# Swapping side chains on a nanobody against ribosomal protein bL21

The surface this nanobody covers is a stretch of β-strand and its neighbouring loops, where hydrophobic side chains lie among acidic groups and lysines. It belongs to bL21, a protein of the large subunit of the bacterial ribosome.

Target sequence: MYAVVDIKGFQYKCEAGKSLVIPRVAEAEVGDKIVFENVLLISENGAAQVGQPTVKGAKVETTVIAHGKGDKVIHYRKYRRKGFQKKKGHRQPFTEVEVTAITK

Starting nanobody: EVQLVESGGGLVQPGGSLRLSCAASGRTSSISLMAWFRQAPGQEREFVAGILWYIGIILYADSVRGRFTNSRDNSKNTLYLQMNSLRAEDTAVYYCAAGRRTRGGGLKSLESYAYWGQGTLVTVSS

The two are predicted to dock like this:
């Protein structure tokens, strides 16, 4: 069983027990439990529920594992190239979450 | 300028349910965070549930997870809090709050919210 969620204009496949990397959710802290309501479809045993535009009542529950590891090391590993003068404004922050449940 | 009007508070028995509403009006297009906070007598205002309005990401306080549900009606700019399995410790004044995208605090931080409603009292008592 998996769900596809829309997060900030991008689609993510979600399966219980697996993690995913999404654009940084600065409003949440590591260990927080967050719920995504913009579920575009749910697929179970080859049968899909497709949203119009979202699947009514569907949610994906997750736990925040980390805010991207690049936030801690990017300053000297990725940005130490010649011509790197915009390093602080061009970081690609992300959030890693573990999917704990998919509810329809 | 944004105005928030809460409704739906009242007296309810333990184990009962109540649905709070928060209608937002004015320049609501600038609002990207909305949340419910509550304050019991003699205690600090505490986070209950919040939403990143346009993204559809919801956060719940651990004390209410599984019992309370945040939802929204985009066409009415209204945030709902469905409260089930109510307990005496849920007795408080519930405040709706709204804010713009911010870099400082998160959904749980009071500083993230520029606009507050007047509050609606929820009493859970036999």
């Amino acid at each position: 069983m998996y769900a596809v969620v829309d997060i900030k204009g991008f689609q993510y496949k979600c399966e219980a027990g697996k993690s995913l990397v999404i654009p940084r959710v600065a409003e949440a802290e590591v260990g927080d439990k967050i719920v995504f309501e913009n579920v575009l479809l749910i697929s179970e045993n080859g049968a899909a529920q497709v949203g119009q535009p979202t699947v009514k009542g569907a949610k994906v529950e997750t736990t925040v594992i980390a805010h991207g590891k690049g936030d801690k090391v990017i300053h000297y590993r990725k940005y130490r190239r010649k011509g790197f003068q915009k390093k602080k404004g061009h970081r690609q922050p992300f959030t890693e979450v573990e999917v704990t449940a998919i509810t329809k | 300028e944004v105005q928030l009007v809460e409704s739906g508070g009242g007296l309810v028995q333990p184990g009962g349910s109540l649905r709070l509403s928060c209608a937002a009006s004015g320049r609501t297009s600038s609002i990207s965070l909305m949340a419910w906070f509550r304050q019991a007598p003699g205690q600090e205002r505490e986070f209950v549930a919040g939403i990143l309005w346009y993204i559809g990401i919801i956060l719940y306080a651990d004390s209410v997870r599984g019992r309370f549900t945040n939802s929204r009606d985009n066409s009415k700019n209204t945030l709902y809090l469905q409260m089930n399995s109510l307990r005496a410790e849920d007795t408080a004044v519930y405040y709706c709050a709204a804010g713009r995208r911010t870099r400082g605090g998160g959904l749980k931080s009071l500083e993230s919210y520029a606009y507050w409603g007047q509050g609606t009292l929820v009493t859970v008592s036999s």

All structures and binding changes here are computed predictions, not laboratory measurements. Residues are numbered sequentially along each chain, not by an antibody scheme.

At the start, the binder's CDR2 loop makes backbone hydrogen bonds with target V35 and E37, while CDR3 reaches target E27 and D32. Each step makes one or two swaps in the template, the best binder so far.

## Step 1: L52→I

This variant has much higher predicted affinity than the starting design. In CDR2, both leucine and isoleucine rest against target E27, but binder K108 gains a salt bridge to target E29. Branching nearer the backbone may seat the loops differently. I52 enters the template.

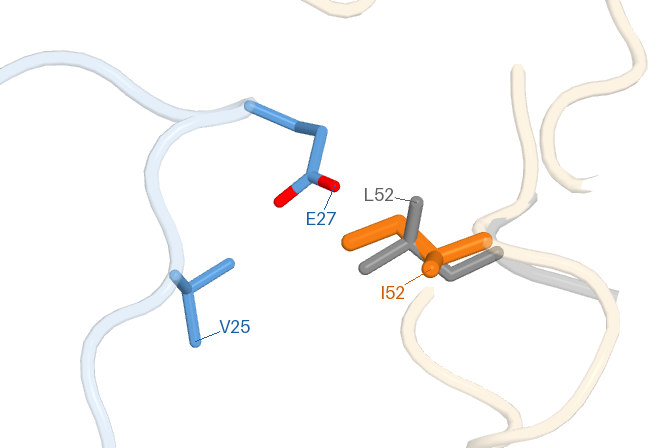
L52→I, with the old side chain gray, the new one orange, and target V25 and E27 blue. The close-ups each come from a single predicted structure, whose polar contacts are dashed; the text follows the consensus of the predictions, so the two can differ.

## Step 2: G56→Y + T102→S

Predicted affinity goes sharply down, and the template stays. In CDR2, tyrosine lies against target N38 but loses glycine's backbone hydrogen bond with target E37. Binder Y54 gains a hydrogen bond to target E27, while the binder's links to target N38 (from I55) and E29 (from K108) disappear. CDR3 position 102 has no steady contact either way, so tyrosine is the likelier cause.

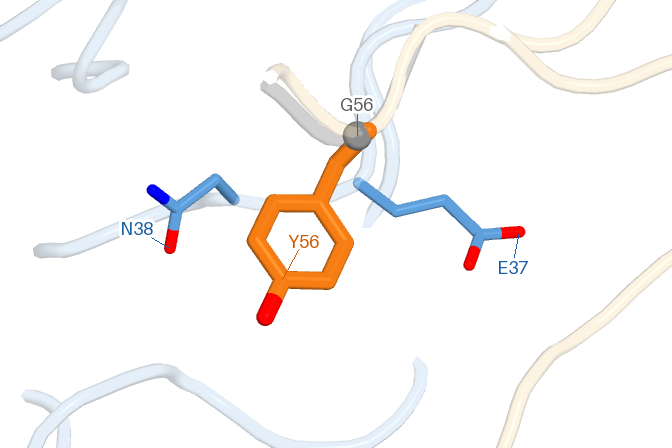
G56→Y beside target E37 and N38.

## Step 3: I58→D

This swap is a predicted loss for binding and is dropped. CDR2 position 58 keeps its backbone bond with target V35, but now puts a negative charge against target E37. Binder R72 gains a salt bridge to that glutamate, and K108 loses its bridge to target E29. Repulsion plausibly costs something in this template.

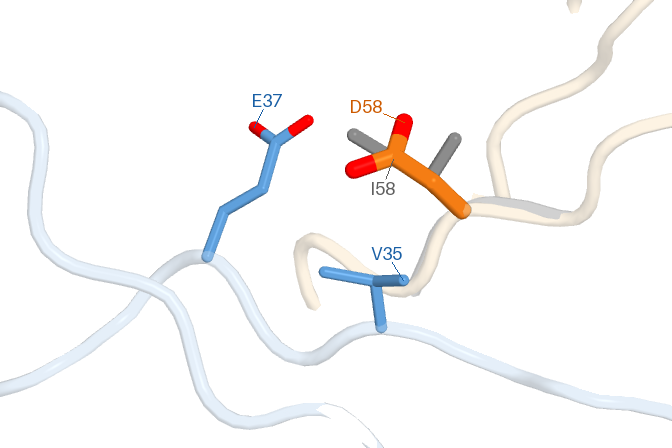
I58→D with target V35 and E37.

## Step 4: G56→H

Histidine appears detrimental to modelled binding, so glycine stays. The backbone bond with target E37 survives and the ring meets target N38, but binder I55 loses its backbone hydrogen bond to N38. Tyrosine's variant loses the same bond, which suggests that rings fit awkwardly here.

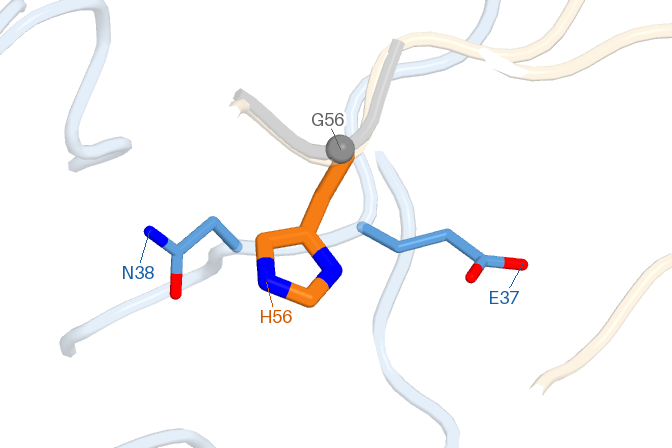
G56→H near target E37 and N38.

## Step 5: I55→S

Predicted affinity is higher than the template's. Serine touches target K8, as isoleucine does, while binder G56 gives up its backbone bond with target E37. A small polar group in this part of CDR2 may suit the lysine better, though the contacts alone do not explain the gain. S55 is carried forward.

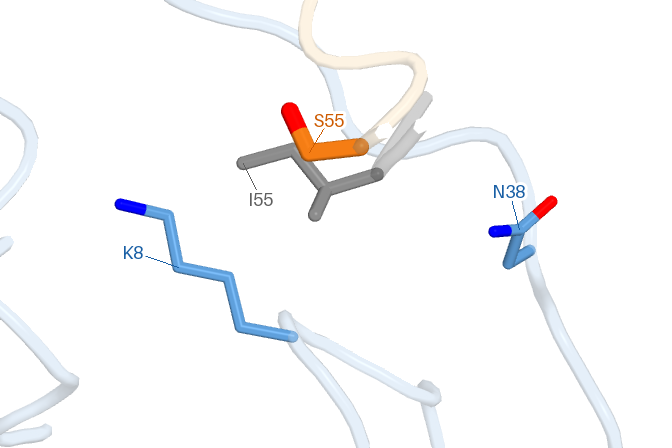
I55→S with target K8 and N38.

## Step 6: K108→P

Expected affinity falls steeply, and lysine is retained. From CDR3, K108 forms salt bridges with target E29 and D32; with proline, the binder cannot be placed reliably. Proline removes the charge and restricts the backbone, and either could matter.

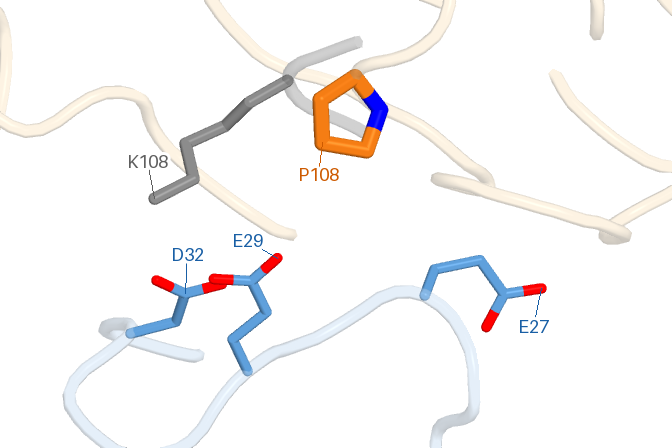
K108→P with target E27, E29 and D32.

## Step 7: L33→S + L59→H

The pair is a large predicted loss and is discarded. In the template, CDR1 residue L33 touches target E27, and CDR2 residue L59 lies across target D32, K33 and I34. The variant has no trustworthy binding arrangement. Two leucines turn polar at once, so the blame cannot be divided.

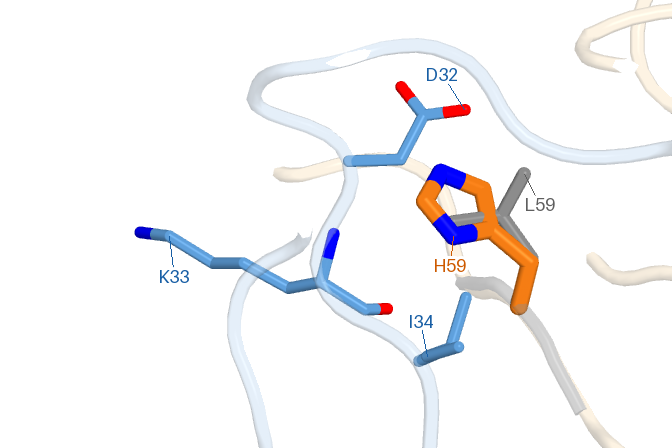
L59→H by target D32, K33 and I34, with the variant laid onto the earlier design's pose.

## Step 8: L33→W

Tryptophan appears strongly detrimental to predicted binding, and L33 stays. Leucine fits against target E27, whereas the variant's position on the target is uncertain. The indole ring may be too large for the space.

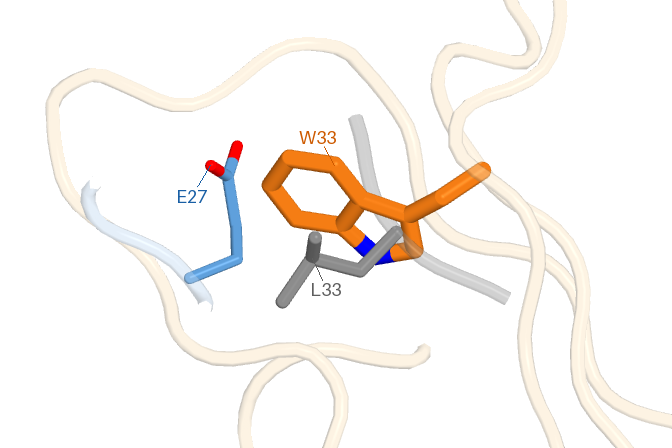
L33→W beside target E27.

## Step 9: I52→A

This variant has far lower computed affinity and is set aside. Alanine removes most of the side chain that meets target E27, and no convincing complex emerges. The bulk of isoleucine probably helps support the interface.

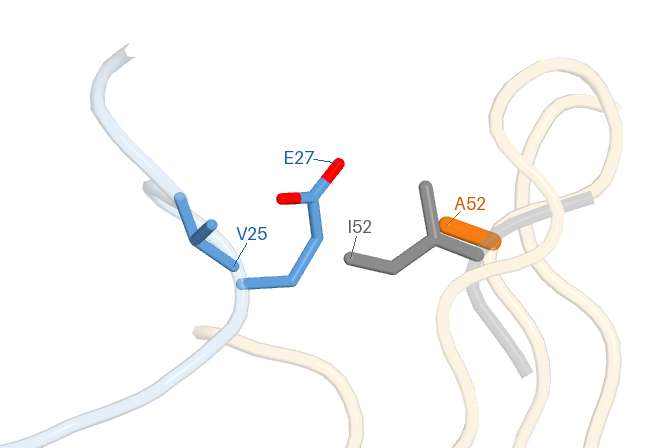
I52→A near target V25 and E27.

## Step 10: I52→V + I57→M

Predicted affinity drops sharply, so both isoleucines remain. Binder I52 meets target E27, and I57 in CDR2 covers the hydrophobic target residues V25, I34 and F36. The variant settles into no dependable pose. Both swaps preserve hydrophobicity, so shape seems to matter at one position or both.

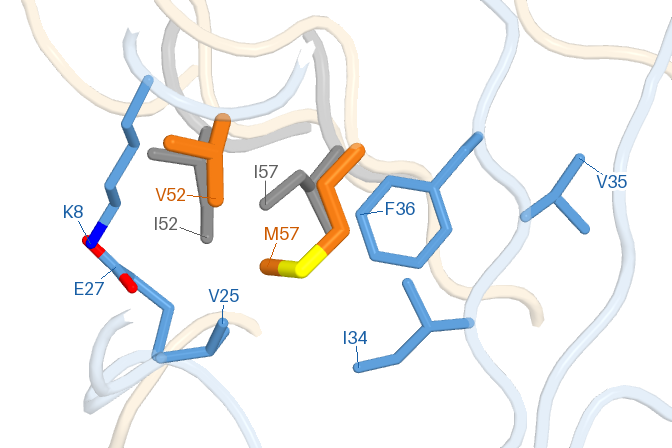
I52→V + I57→M among target K8, V25, E27, I34, V35 and F36.

## Step 11: T102→S + S109→A

Together these are a loss for modelled binding, and neither is kept. The two CDR3 positions have no lasting target contact before or after, and binder R72 gains a salt bridge with target E37. The contacts do not explain this result.

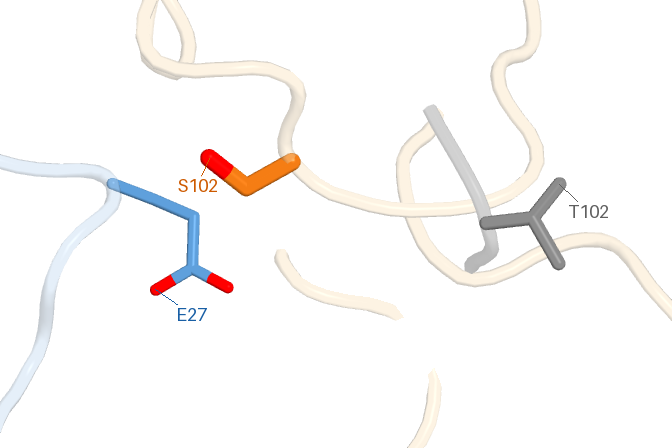
T102→S and target E27, with the old binder laid onto the new pose.

## Step 12: G56→R + A114→D

The pair appears beneficial to predicted binding. In the template, glycine only grazes target V35; arginine forms a salt bridge with target E37. CDR3 position 114 makes no steady contact in either form. The new charge pair is the likelier explanation, although arginine is not tested alone. Both swaps join the template.

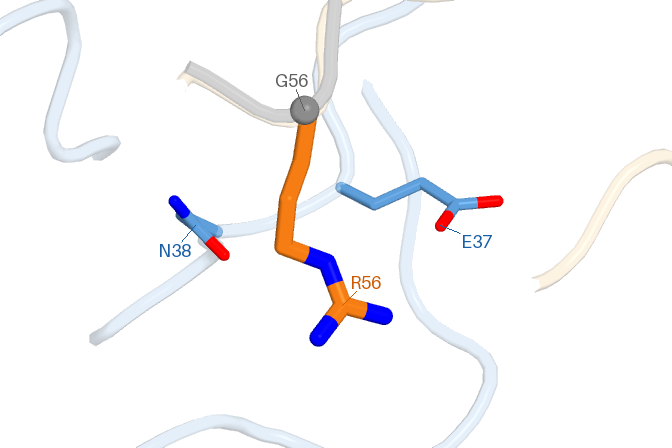
G56→R with target E37 and N38.

## Step 13: S55→D + I58→D

Computed affinity is higher, and both aspartates are carried forward. Where serine brushes target K8 and N38, D55 packs against K8 and forms a salt bridge with it, despite lying near target E27. D58 keeps the backbone bond with target V35 and again sits close to target E37. Binder R56 gains a backbone bond with E37, while L107 stops packing against target E27.

Recall that I58→D alone is a predicted loss in step 3. Here D55 may outweigh that cost, or R56 may soften the repulsion.

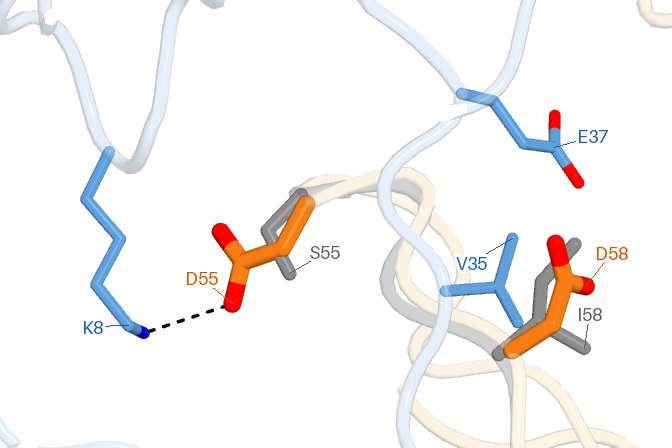
S55→D + I58→D with target K8, V35 and E37.

## Step 14: I52→S + D58→I

Expected affinity goes far down, leaving the template unchanged. Serine adds a hydrogen bond to target E27, and isoleucine removes the like charge beside target E37. However, binder R56 trades its backbone bond and salt bridge with E37 for a hydrogen bond to target N38, and K108 loses target E29. Reduced bulk at position 52 would fit step 9, but is not isolated here.

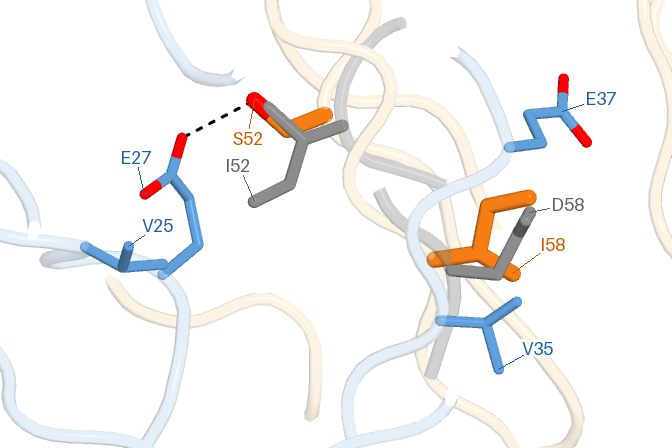
I52→S + D58→I with target V25, E27, V35 and E37.

## Step 15: D55→T

This swap is a large predicted loss, so D55 stays. Threonine still touches target K8 but cannot form the salt bridge. With nothing else swapped, this suggests that pairing with K8 is worth more than avoiding the negative charge of target E27.

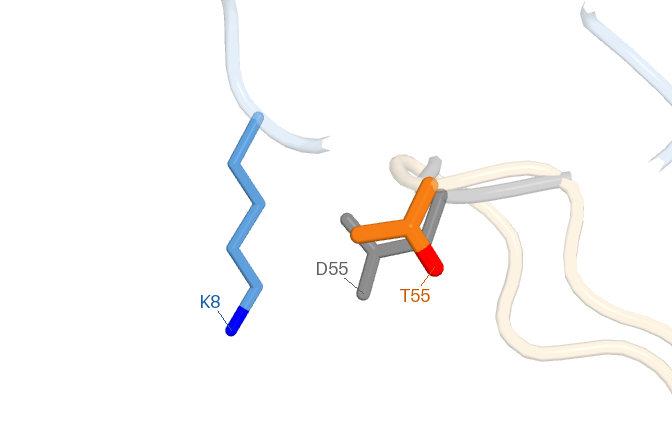
D55→T beside target K8.

## Step 16: L59→V

Valine appears highly detrimental to computed binding and is not kept. It retains leucine's contacts with target D32 and I34 but misses K33. Elsewhere, binder L107 regains packing against target E27, and D55 is no longer close to that charge. Leucine's extra reach is probably needed to span the strand.

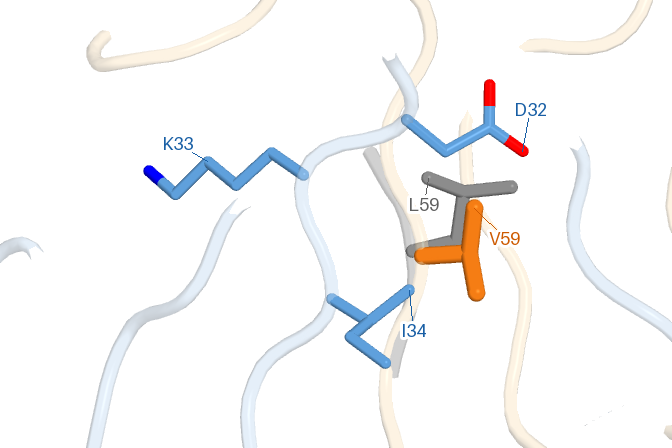
L59→V with target D32, K33 and I34.

## Step 17: R56→D + D58→T

Predicted affinity is much lower, and the template stands. D56 still touches target N38 but loses arginine's salt bridge and backbone bond with target E37. T58 keeps the backbone bond with target V35 and sheds both the repulsion and the packing at E37. Releasing that glutamate from both positions plausibly explains the fall.

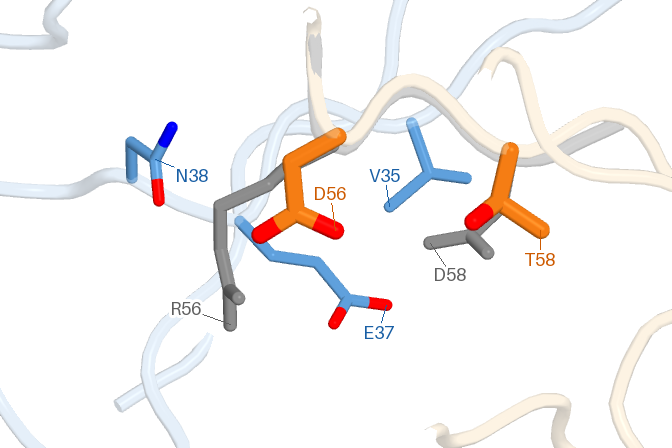
R56→D + D58→T near target V35, E37 and N38.

## Step 18: D55→I + D58→I

Modelled affinity is sharply down, so the aspartates remain. I55 touches target K8 without a salt bridge, while I58 keeps the contacts with target V35 and E37 and removes the like charge. Step 15 points to the lost K8 bridge as the likely cause; the contribution of position 58 is unresolved.

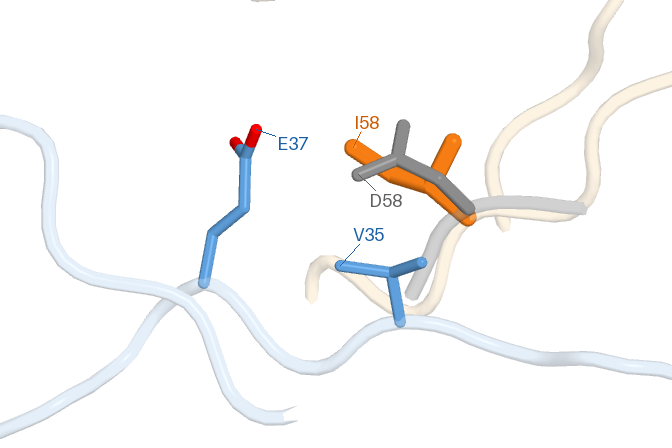
D58→I beside target V35 and E37.

## Step 19: L33→F + G105→D

The pair is a predicted loss for binding and is dropped. Phenylalanine only skims target E27, where leucine packs against it. In CDR3, position 105 exchanges a faint contact with E27 for one with target E29, and binder K108 loses its bridge to E29. Poor ring fit, an acid near an acid, or both may be responsible.

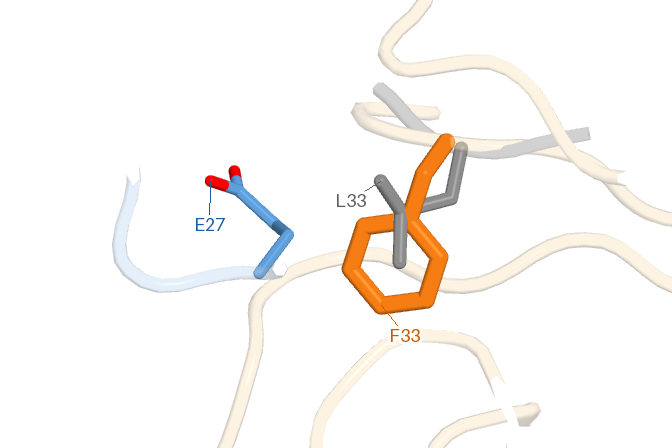
L33→F next to target E27.

## The resulting design

The best design is the template from step 13, carrying L52→I + I55→D + G56→R + I58→D + A114→D. Its predicted binding is far better than the starting nanobody's, and its interface is modelled with confidence.

Final sequence: EVQLVESGGGLVQPGGSLRLSCAASGRTSSISLMAWFRQAPGQEREFVAGIIWYDRIDLYADSVRGRFTNSRDNSKNTLYLQMNSLRAEDTAVYYCAAGRRTRGGGLKSLESYDYWGQGTLVTVSS

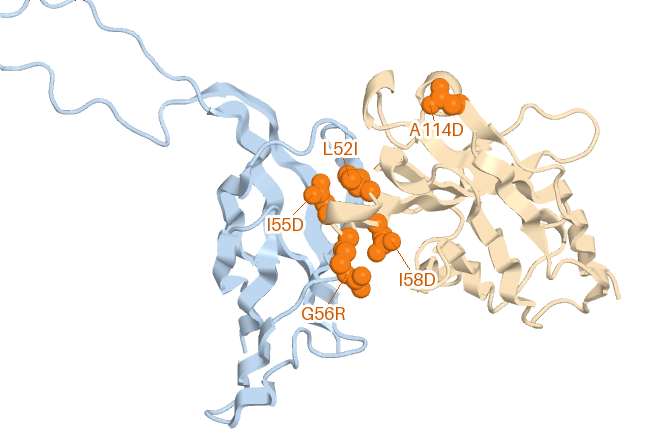
The whole final complex, with the target pale blue, the binder pale orange, and side chains that differ from the start as orange spheres.

## What this target wants from a binder

The predictions favor a CDR2 whose backbone, at positions 56 and 58, pairs with target E37 and V35. Around it they favor closely fitted aliphatic side chains: binder L33 and I52 against target E27, I57 over target V25, I34 and F36, and L59 along target D32 to I34.

They also favor complementary charges: an acid at binder position 55 for target K8, lysine at 108 for target E29 and D32, and probably arginine at 56 for target E37. Binder D58 is accommodated alongside D55 and R56, but neither it nor D114 has a demonstrated benefit of its own.

The binder changes to avoid, by these predictions, are rings at 33 or 56, smaller side chains at 52 or 59, proline at 108, and removal of the acid at 55. Even a conservative swap, such as leucine to valine, can cost a great deal of predicted affinity.